Designing a minibinder against a Chryseobacterium Arm DNA-binding domain-containing protein

The target was an Arm DNA-binding domain-containing protein from Chryseobacterium.

Target sequence: MQTYSLLFYAKRVKNNSKISAIYLRITVGGIRTEISTGQTVKTSQWSIKLGKVSGISPNAKQLNCLLEGIRSRVFECYNTLFNEGKEITCENLRNKYLGIEDRKVSLIGVFKDHNSKMKELIGKEFSKGT

Starting binder sequence: MKEYTNEELAEIILDLKKKHPGDYDAMFDALEEIFKGDPDAEEAYYQAEMVIGQLENLEGLSEAELREKILELLKIARENLQQ

Here is the predicted structure of the unmutated complex.
Amino acid sequence: MQTYSLLFYAKRVKNNSKISAIYLRITVGGIRTEISTGQTVKTSQWSIKLGKVSGISPNAKQLNCLLEGIRSRVFECYNTLFNEGKEITCENLRNKYLGIEDRKVSLIGVFKDHNSKMKELIGKEFSKGT
Amino acid sequence: MKEYTNEELAEIILDLKKKHPGDYDAMFDALEEIFKGDPDAEEAYYQAEMVIGQLENLEGLSEAELREKILELLKIARENLQQ
Repeated sequence: MQTYSLLFYAKRVKNNSKISAIYLRITVGGIRTEISTGQTVKTSQWSIKLGKVSGISPNAKQLNCLLEGIRSRVFECYNTLFNEGKEITCENLRNKYLGIEDRKVSLIGVFKDHNSKMKELIGKEFSKGT
Repeated sequence: MKEYTNEELAEIILDLKKKHPGDYDAMFDALEEIFKGDPDAEEAYYQAEMVIGQLENLEGLSEAELREKILELLKIARENLQQ
């Protein structure tokens, strides 16, 4: 049975070392891949022992909750690949996960584009029709 | 193939802290330069980078206490990176 493991880690931002970007490492069979979480954290607030944001502030809890959501999304990707009979590899998990994230981002972008295009069309129609 | 012990990395980190007191950007830049161009040292670089990011939380320690804490953090970081 092929399993995977996850590691969240923070990598300092070049020339702004007070801030770190949070990445996810997926490991399958000794092969690793990395995904940006799109989240940042104060470098001193990241606990390498716990693999999460330290402290109990609302901001720390919210960010840690988001990271747990990412773990759940990867598990959903694993289940999807397994049910489709596809090989469980780092790259397959990464691609499935990014497909989920790309779909969410794409849907948001399409809605924004659609609304702008609809407003543009409505303006044209009213100008012409009037 | 060069492997770095936690003791070697701890000495590097302590030296960087002495050379760049309170200047974490300079510490990170110097760390990057030490490991530049060595793909076999990428894990050691990340291991040390993670620990430097924690140094702000280790204020008020004697040098001996700081060294021991750095060694503990390096062990944790290595274990995390190796899975």

All structures and changes in binding were predicted by computation, and none was checked by experiment.

The first step made the replacements Gly53Leu and Gln54Trp in the binder's helix 3. Gly53 had grazed target Thr43 and Ser44, and Gln54 had hydrogen-bonded to the backbone of target Trp46. Predicted binding was far weaker, so the starting design was retained. The variant could not be placed reliably on the target, perhaps because the bulky side chains lacked room.

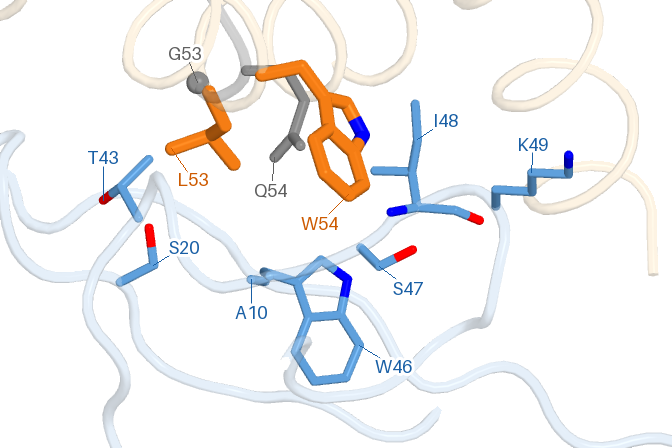
Gly53Leu and Gln54Trp laid onto the earlier design's pose, with old side chains gray, new ones orange, and target residues, including Thr43 and Trp46, blue. Only one of the repeated predictions is pictured each time, with dashes for its possible hydrogen bonds; the text follows the consensus of the predictions, so the two can differ.

Next came Asp25Ser in helix 2 and Leu73Ala in helix 4. Asp25 had hydrogen-bonded to target Ser17 and rested against target Asn15, while Leu73 had touched target Ile48. Predicted binding weakened, and both were dropped. No dependable bound structure emerged, but either shortened side chain may have given up useful contact.

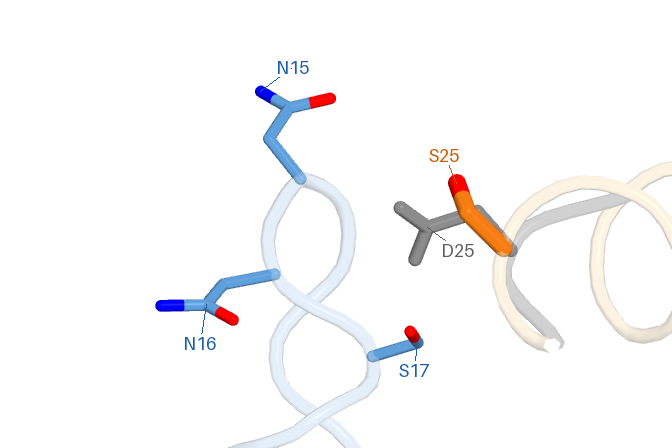
Asp25Ser beside target Asn15, Asn16 and Ser17.

Asn57Leu in helix 3 was paired with Ala77Trp in helix 4. Asn57 had hydrogen-bonded to the backbone of target Ser44, and Ala77 had just reached target Ile48. The pair gave weaker predicted binding and was discarded. Its placement was uncertain, though leucine's inability to form a side-chain hydrogen bond and tryptophan's bulk were both plausible causes.

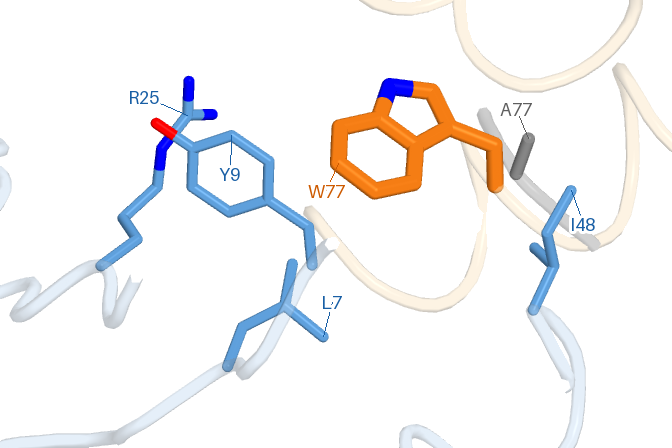
Ala77Trp near target Leu7, Tyr9 and Ile48.

The following step combined Glu49Asp in helix 3 with Gln82Ala in helix 4. Glu49 had formed a salt bridge with target Arg12, and Gln82 had brushed target Arg32. Predicted binding was essentially unchanged, and neither was kept. Asp49 preserved the bridge, suggesting that a shorter acid sufficed, although binder Asp25 lost contact with target Asn15.

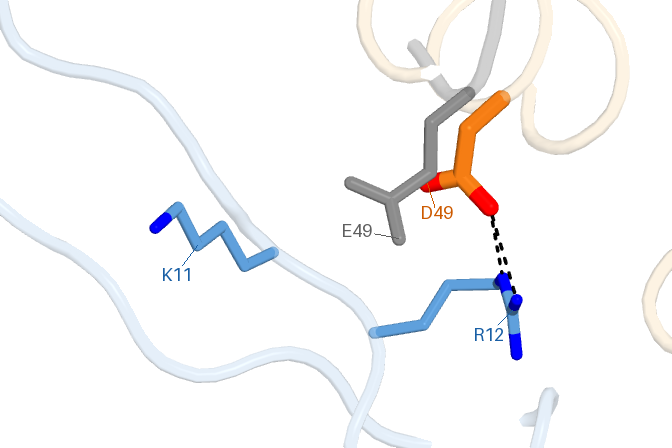
Glu49Asp beside target Lys11 and Arg12.

Met50Lys and Gly53Thr altered helix 3, where Met50 had lain against target Ile48 and Gly53 close to target Thr43 and Ser44. Binding was predicted to be weaker, and the variant was set aside. Its contacts could not be established. A charge beside the nonpolar isoleucine, or a branched side chain in glycine's place, could have been responsible.

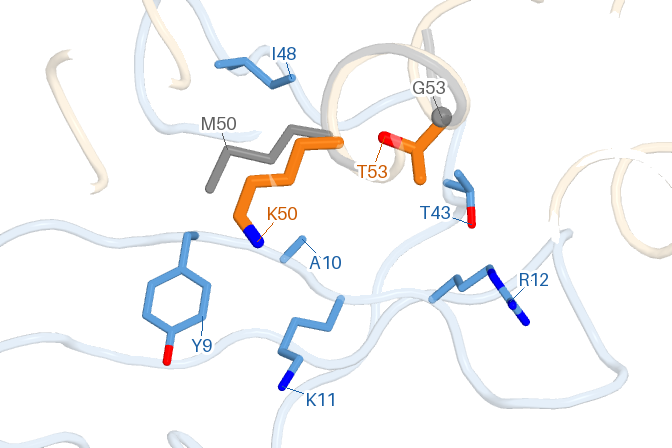
Met50Lys and Gly53Thr near target Lys11, Thr43 and Ile48.

Gly53Lys then changed only that glycine beside target Thr43 and Ser44. Predicted binding became far weaker, and the replacement was rejected. No reliable complex was obtained. Since leucine, threonine and lysine differ chemically yet all appeared in poorer variants, limited space was a likely explanation, though only lysine was tested alone.

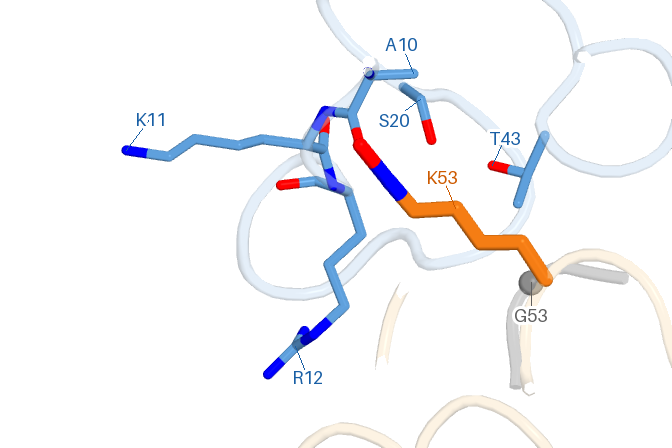
Gly53Lys near target Ala10, Ser20 and Thr43.

Gln54Glu put an acid in place of the amide that had bonded to the backbone of target Trp46. Predicted binding stayed about level, so glutamine remained. Glu54 instead touched target Ile48 and hydrogen-bonded to its backbone, while binder Glu56 gained a salt bridge with target Lys18. Gains and losses may have balanced.

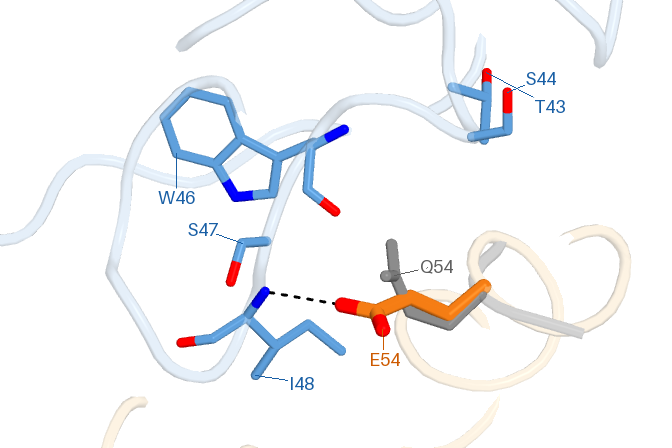
Gln54Glu beside target Trp46 and Ile48.

Glu43Asp and Gln54Met followed, both in helix 3. Glu43 had formed salt bridges with target Arg25 and Arg32, and Gln54 had bonded to target Trp46. With predicted binding weaker, neither was adopted. The bound arrangement was unresolved, but aspartate's shorter reach or methionine's lack of an amide could have mattered.

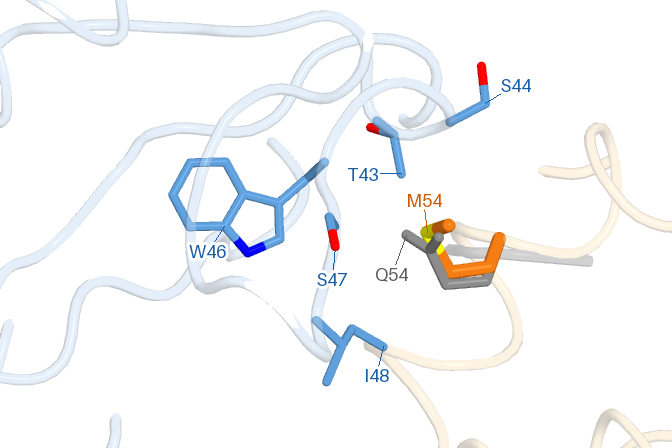
Gln54Met near target Thr43, Trp46 and Ile48.

Tyr24Phe in helix 2 came with Glu49Gly. Tyr24 had lightly touched target Ser17, and Glu49 had paired with target Arg12. The result was weaker predicted binding, and both were abandoned. No trustworthy pose was found. Unlike the aspartate tolerated earlier, glycine has no charge and tends to destabilize helices, making it a plausible culprit.

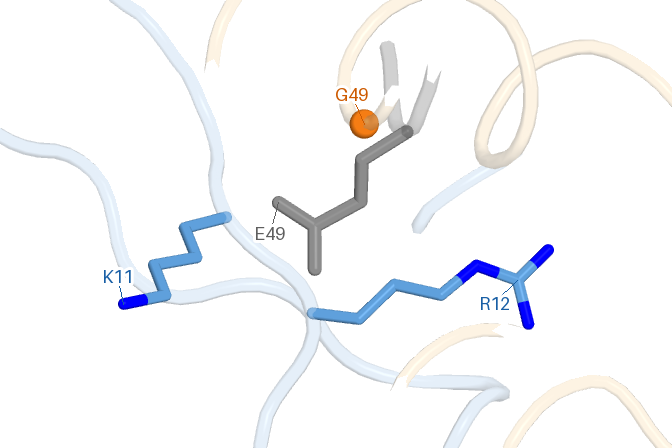
Glu49Gly beside target Lys11 and Arg12.

Another step joined Tyr24His, at the edge of target Ser17, with Asn80Leu in helix 4. Asn80 had hydrogen-bonded to the backbone of target Ile48. Predicted binding hardly moved, and the starting design stayed in place. His24 still only grazed the serine, while Leu80 nestled against target Leu7 and Ile48, possibly making up for the lost bond with nonpolar contact. Elsewhere, hydrogen bonds to target Arg12 and Arg32 appeared and contact with target Asn15 was lost.

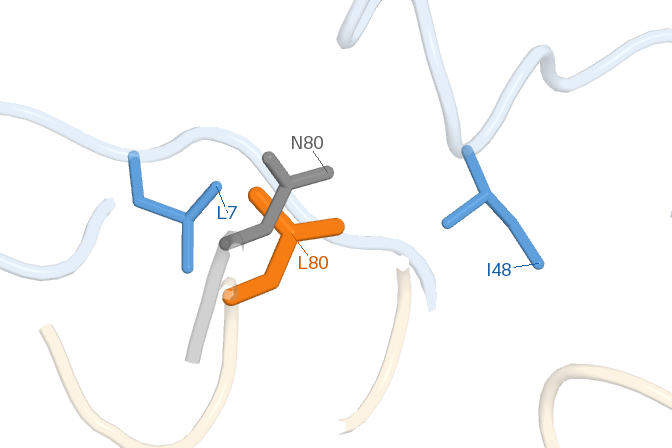
Asn80Leu with target Leu7 and Ile48.

Glu43Arg was tried with Ile76Met in helix 4. Glu43 had bridged to target Arg25 and Arg32, and Ile76 had leaned on target Ile48 and Lys49. Predicted binding was weaker, so the pair was dropped. The contacts were uncertain, but an arginine facing two target arginines would be expected to repel them.

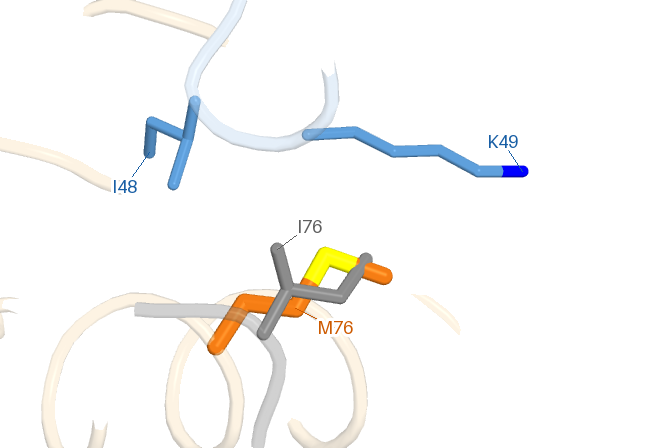
Ile76Met beside target Ile48 and Lys49.

Phe28Tyr in helix 2 was combined with Asn80Tyr. Phe28 had rested on target Arg12 and Ser17, and Asn80 had bonded to the backbone of target Ile48. Predicted binding was far stronger, and this became the best design so far. Tyr28 kept the same partners, whereas Tyr80 lay against target Leu7 and Gly51 and hydrogen-bonded to the backbone of target Phe8. Binder Gln54 added a bond to the backbone of target Thr43 and contact with target Ile48, which binder Leu73 no longer touched. Tyr80's combination of ring and hydroxyl probably suited this site, although the replacements were not separated.

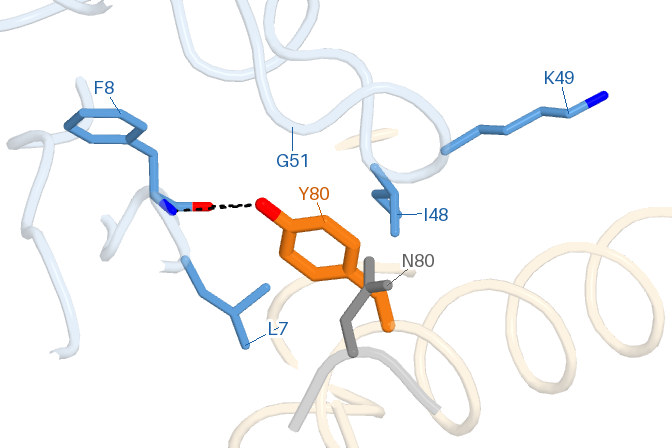
Asn80Tyr among target Leu7, Phe8 and Gly51.

On that design, Tyr28Phe removed the hydroxyl from the ring touching target Arg12 and Ser17, and Ala44Ser changed a helix 3 residue with no lasting target contact. Predicted binding was much the same, and neither was carried forward. Phe28 kept both partners, binder Asp29 gained a salt bridge with target Arg12, and binder Leu81 lost its backbone bonds to target Arg25 and Arg32. This pointed to Tyr80 as the main source of the preceding gain.

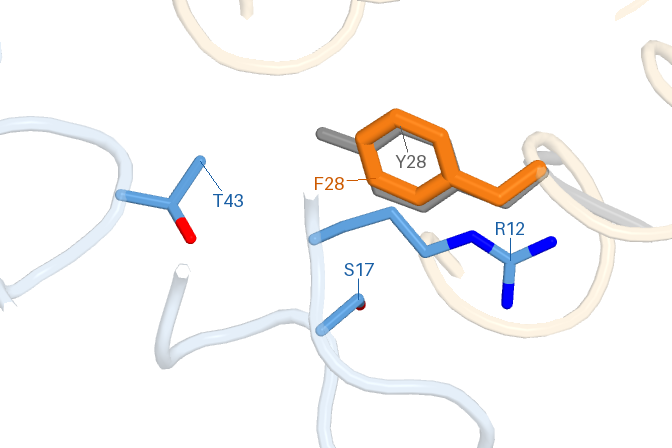
Tyr28Phe beside target Arg12 and Ser17.

Pro39Lys and Tyr46Glu came next. Pro39, in a loop, had made no steady contact, while Tyr46 in helix 3 had touched and hydrogen-bonded to target Lys11. Predicted binding grew stronger, and both joined the best design so far. Lys39 also lacked a steady partner, but Glu46 formed a salt bridge with target Arg25. Binder Glu43 lost its bridges to target Arg25 and Arg32, and binder Leu81 its bond to the former. Position 46 may have offered an acid better access to this basic surface, though a contribution from the loop could not be excluded.

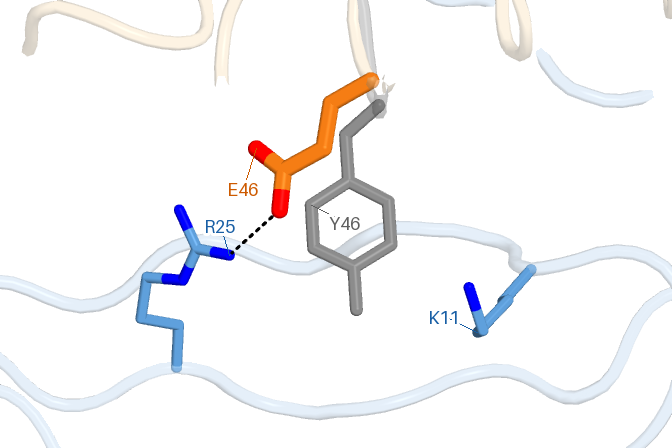
Tyr46Glu with target Lys11 and Arg25.

Ile76Asp replaced the helix 4 side chain lying against target Ile48 and Lys49. It gave stronger predicted binding and was kept. Asp76 touched only the lysine, with no salt bridge, so the contacts did not readily explain the gain. General attraction to a positively charged surface was one possibility.

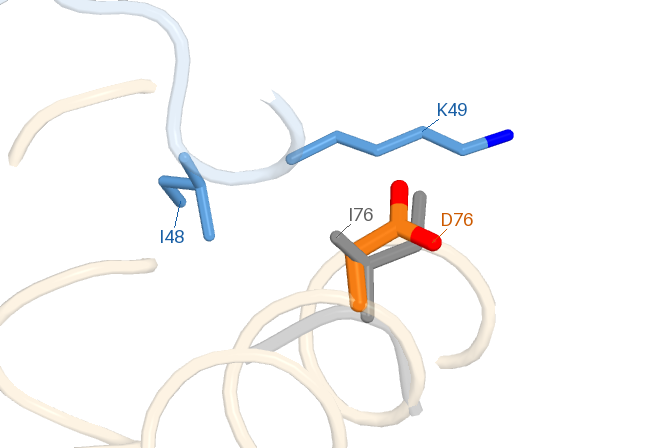
Ile76Asp beside target Ile48 and Lys49.

Glu49Gln and Asp76Lys then changed two acids, the first bridged to target Arg12 and the second touching target Lys49. Binding was predicted to be far weaker, and both acids were retained. The variant had no convincing placement. Removing one negative charge and reversing another probably made it a poorer match for these basic residues.

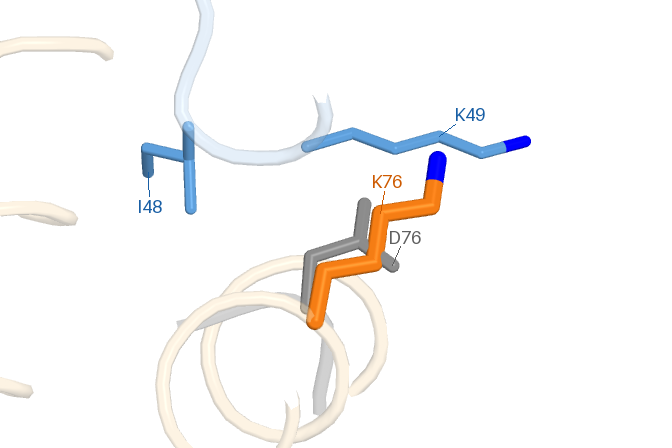
Asp76Lys beside target Ile48 and Lys49.

Glu46Asp was paired with Gln54Glu. Glu46 had bridged to target Arg25 while lying near the like-charged target Glu34. Gln54 had bonded to the backbones of target Thr43 and Trp46 and touched target Ile48. Far weaker predicted binding ruled the pair out. Asp46 switched its bridge to target Lys11, and Glu54 kept only the isoleucine contact. Added contacts elsewhere with target Arg12 and Leu7 evidently did not compensate. Glutamate had been tolerated at position 54 earlier, when it found another backbone bond, so the cost could have come from finding none here, from the shorter acid at 46, or from both.

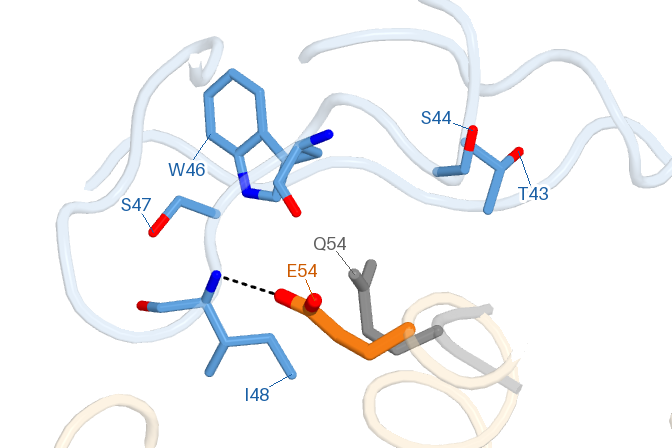
Gln54Glu near target Thr43, Trp46 and Ile48.

Asp15Asn in helix 1 and Met27Val in helix 2 changed residues with no persistent target contact. Predicted binding strengthened, making this the best design so far. Neither new residue engaged the target, although binder Asp29 gained a salt bridge with target Arg12. The effect was presumably indirect, and the contacts left its cause unclear.

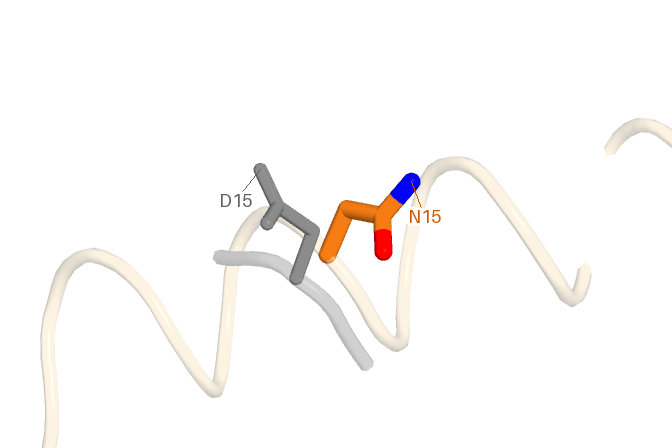
Asp15Asn, with no target residue close enough to be drawn.

Gln54Ser was then tried with Tyr80Met. Gln54 had engaged target Thr43, Trp46 and Ile48, while Tyr80 had covered target Leu7, Phe8 and Gly51 and bonded to the phenylalanine's backbone. Predicted binding was weaker, and neither was kept. Ser54 merely skimmed target Trp46 and Ile48, and Met80 touched target Leu7 and Ile48. The loss of hydrogen bonds to the target backbone at both positions was a likely reason.

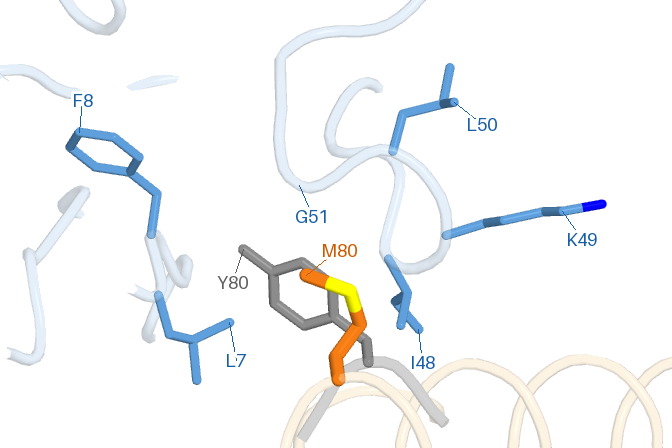
Tyr80Met near target Leu7, Phe8 and Ile48.

The best design overall carried Asp15Asn, Met27Val, Phe28Tyr, Pro39Lys, Tyr46Glu, Ile76Asp and Asn80Tyr. Its predicted binding was far stronger than that of the starting design, and its interface was modelled with confidence.

Final binder sequence: MKEYTNEELAEIILNLKKKHPGDYDAVYDALEEIFKGDKDAEEAYEQAEMVIGQLENLEGLSEAELREKILELLKDAREYLQQ

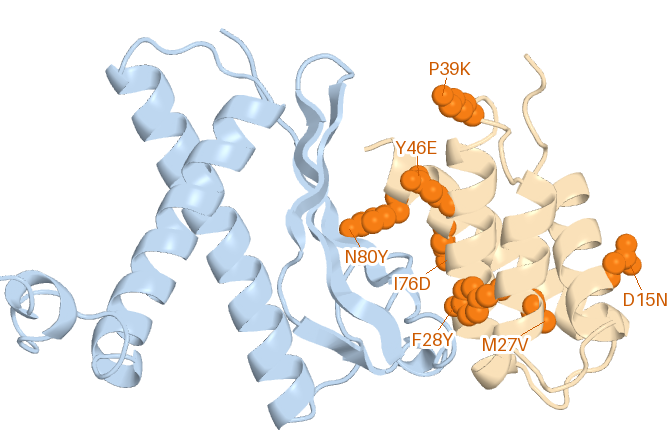
The whole final complex, with the target pale blue, the binder pale orange, and side chains that differ from the start as orange spheres.

The predictions favored acids facing this target's basic residues. In the final model, binder Asp29 and Glu32 paired with target Arg12, and the latter also with target Lys14. Binder Glu42 and Glu46 met target Arg32, with the latter also reaching target Arg25. Binder Glu49 and Glu56 bridged to target Lys11 and Lys18 respectively, and binder Asp76 lay against target Lys49.

They also favored side chains that hydrogen-bonded to the target backbone, most clearly tyrosine at binder position 80, along with glutamine at 54, asparagine at 57 and aspartate at 25. An aromatic ring at 28 and a nonpolar methionine at 50 supplied packing. The clearest thing to avoid was a large side chain in place of binder Gly53. On the less direct evidence of paired replacements, the predictions also disfavored positive charges at 43, 50 or 76, loss of the acid at 49, and shorter acids at 43 or 46.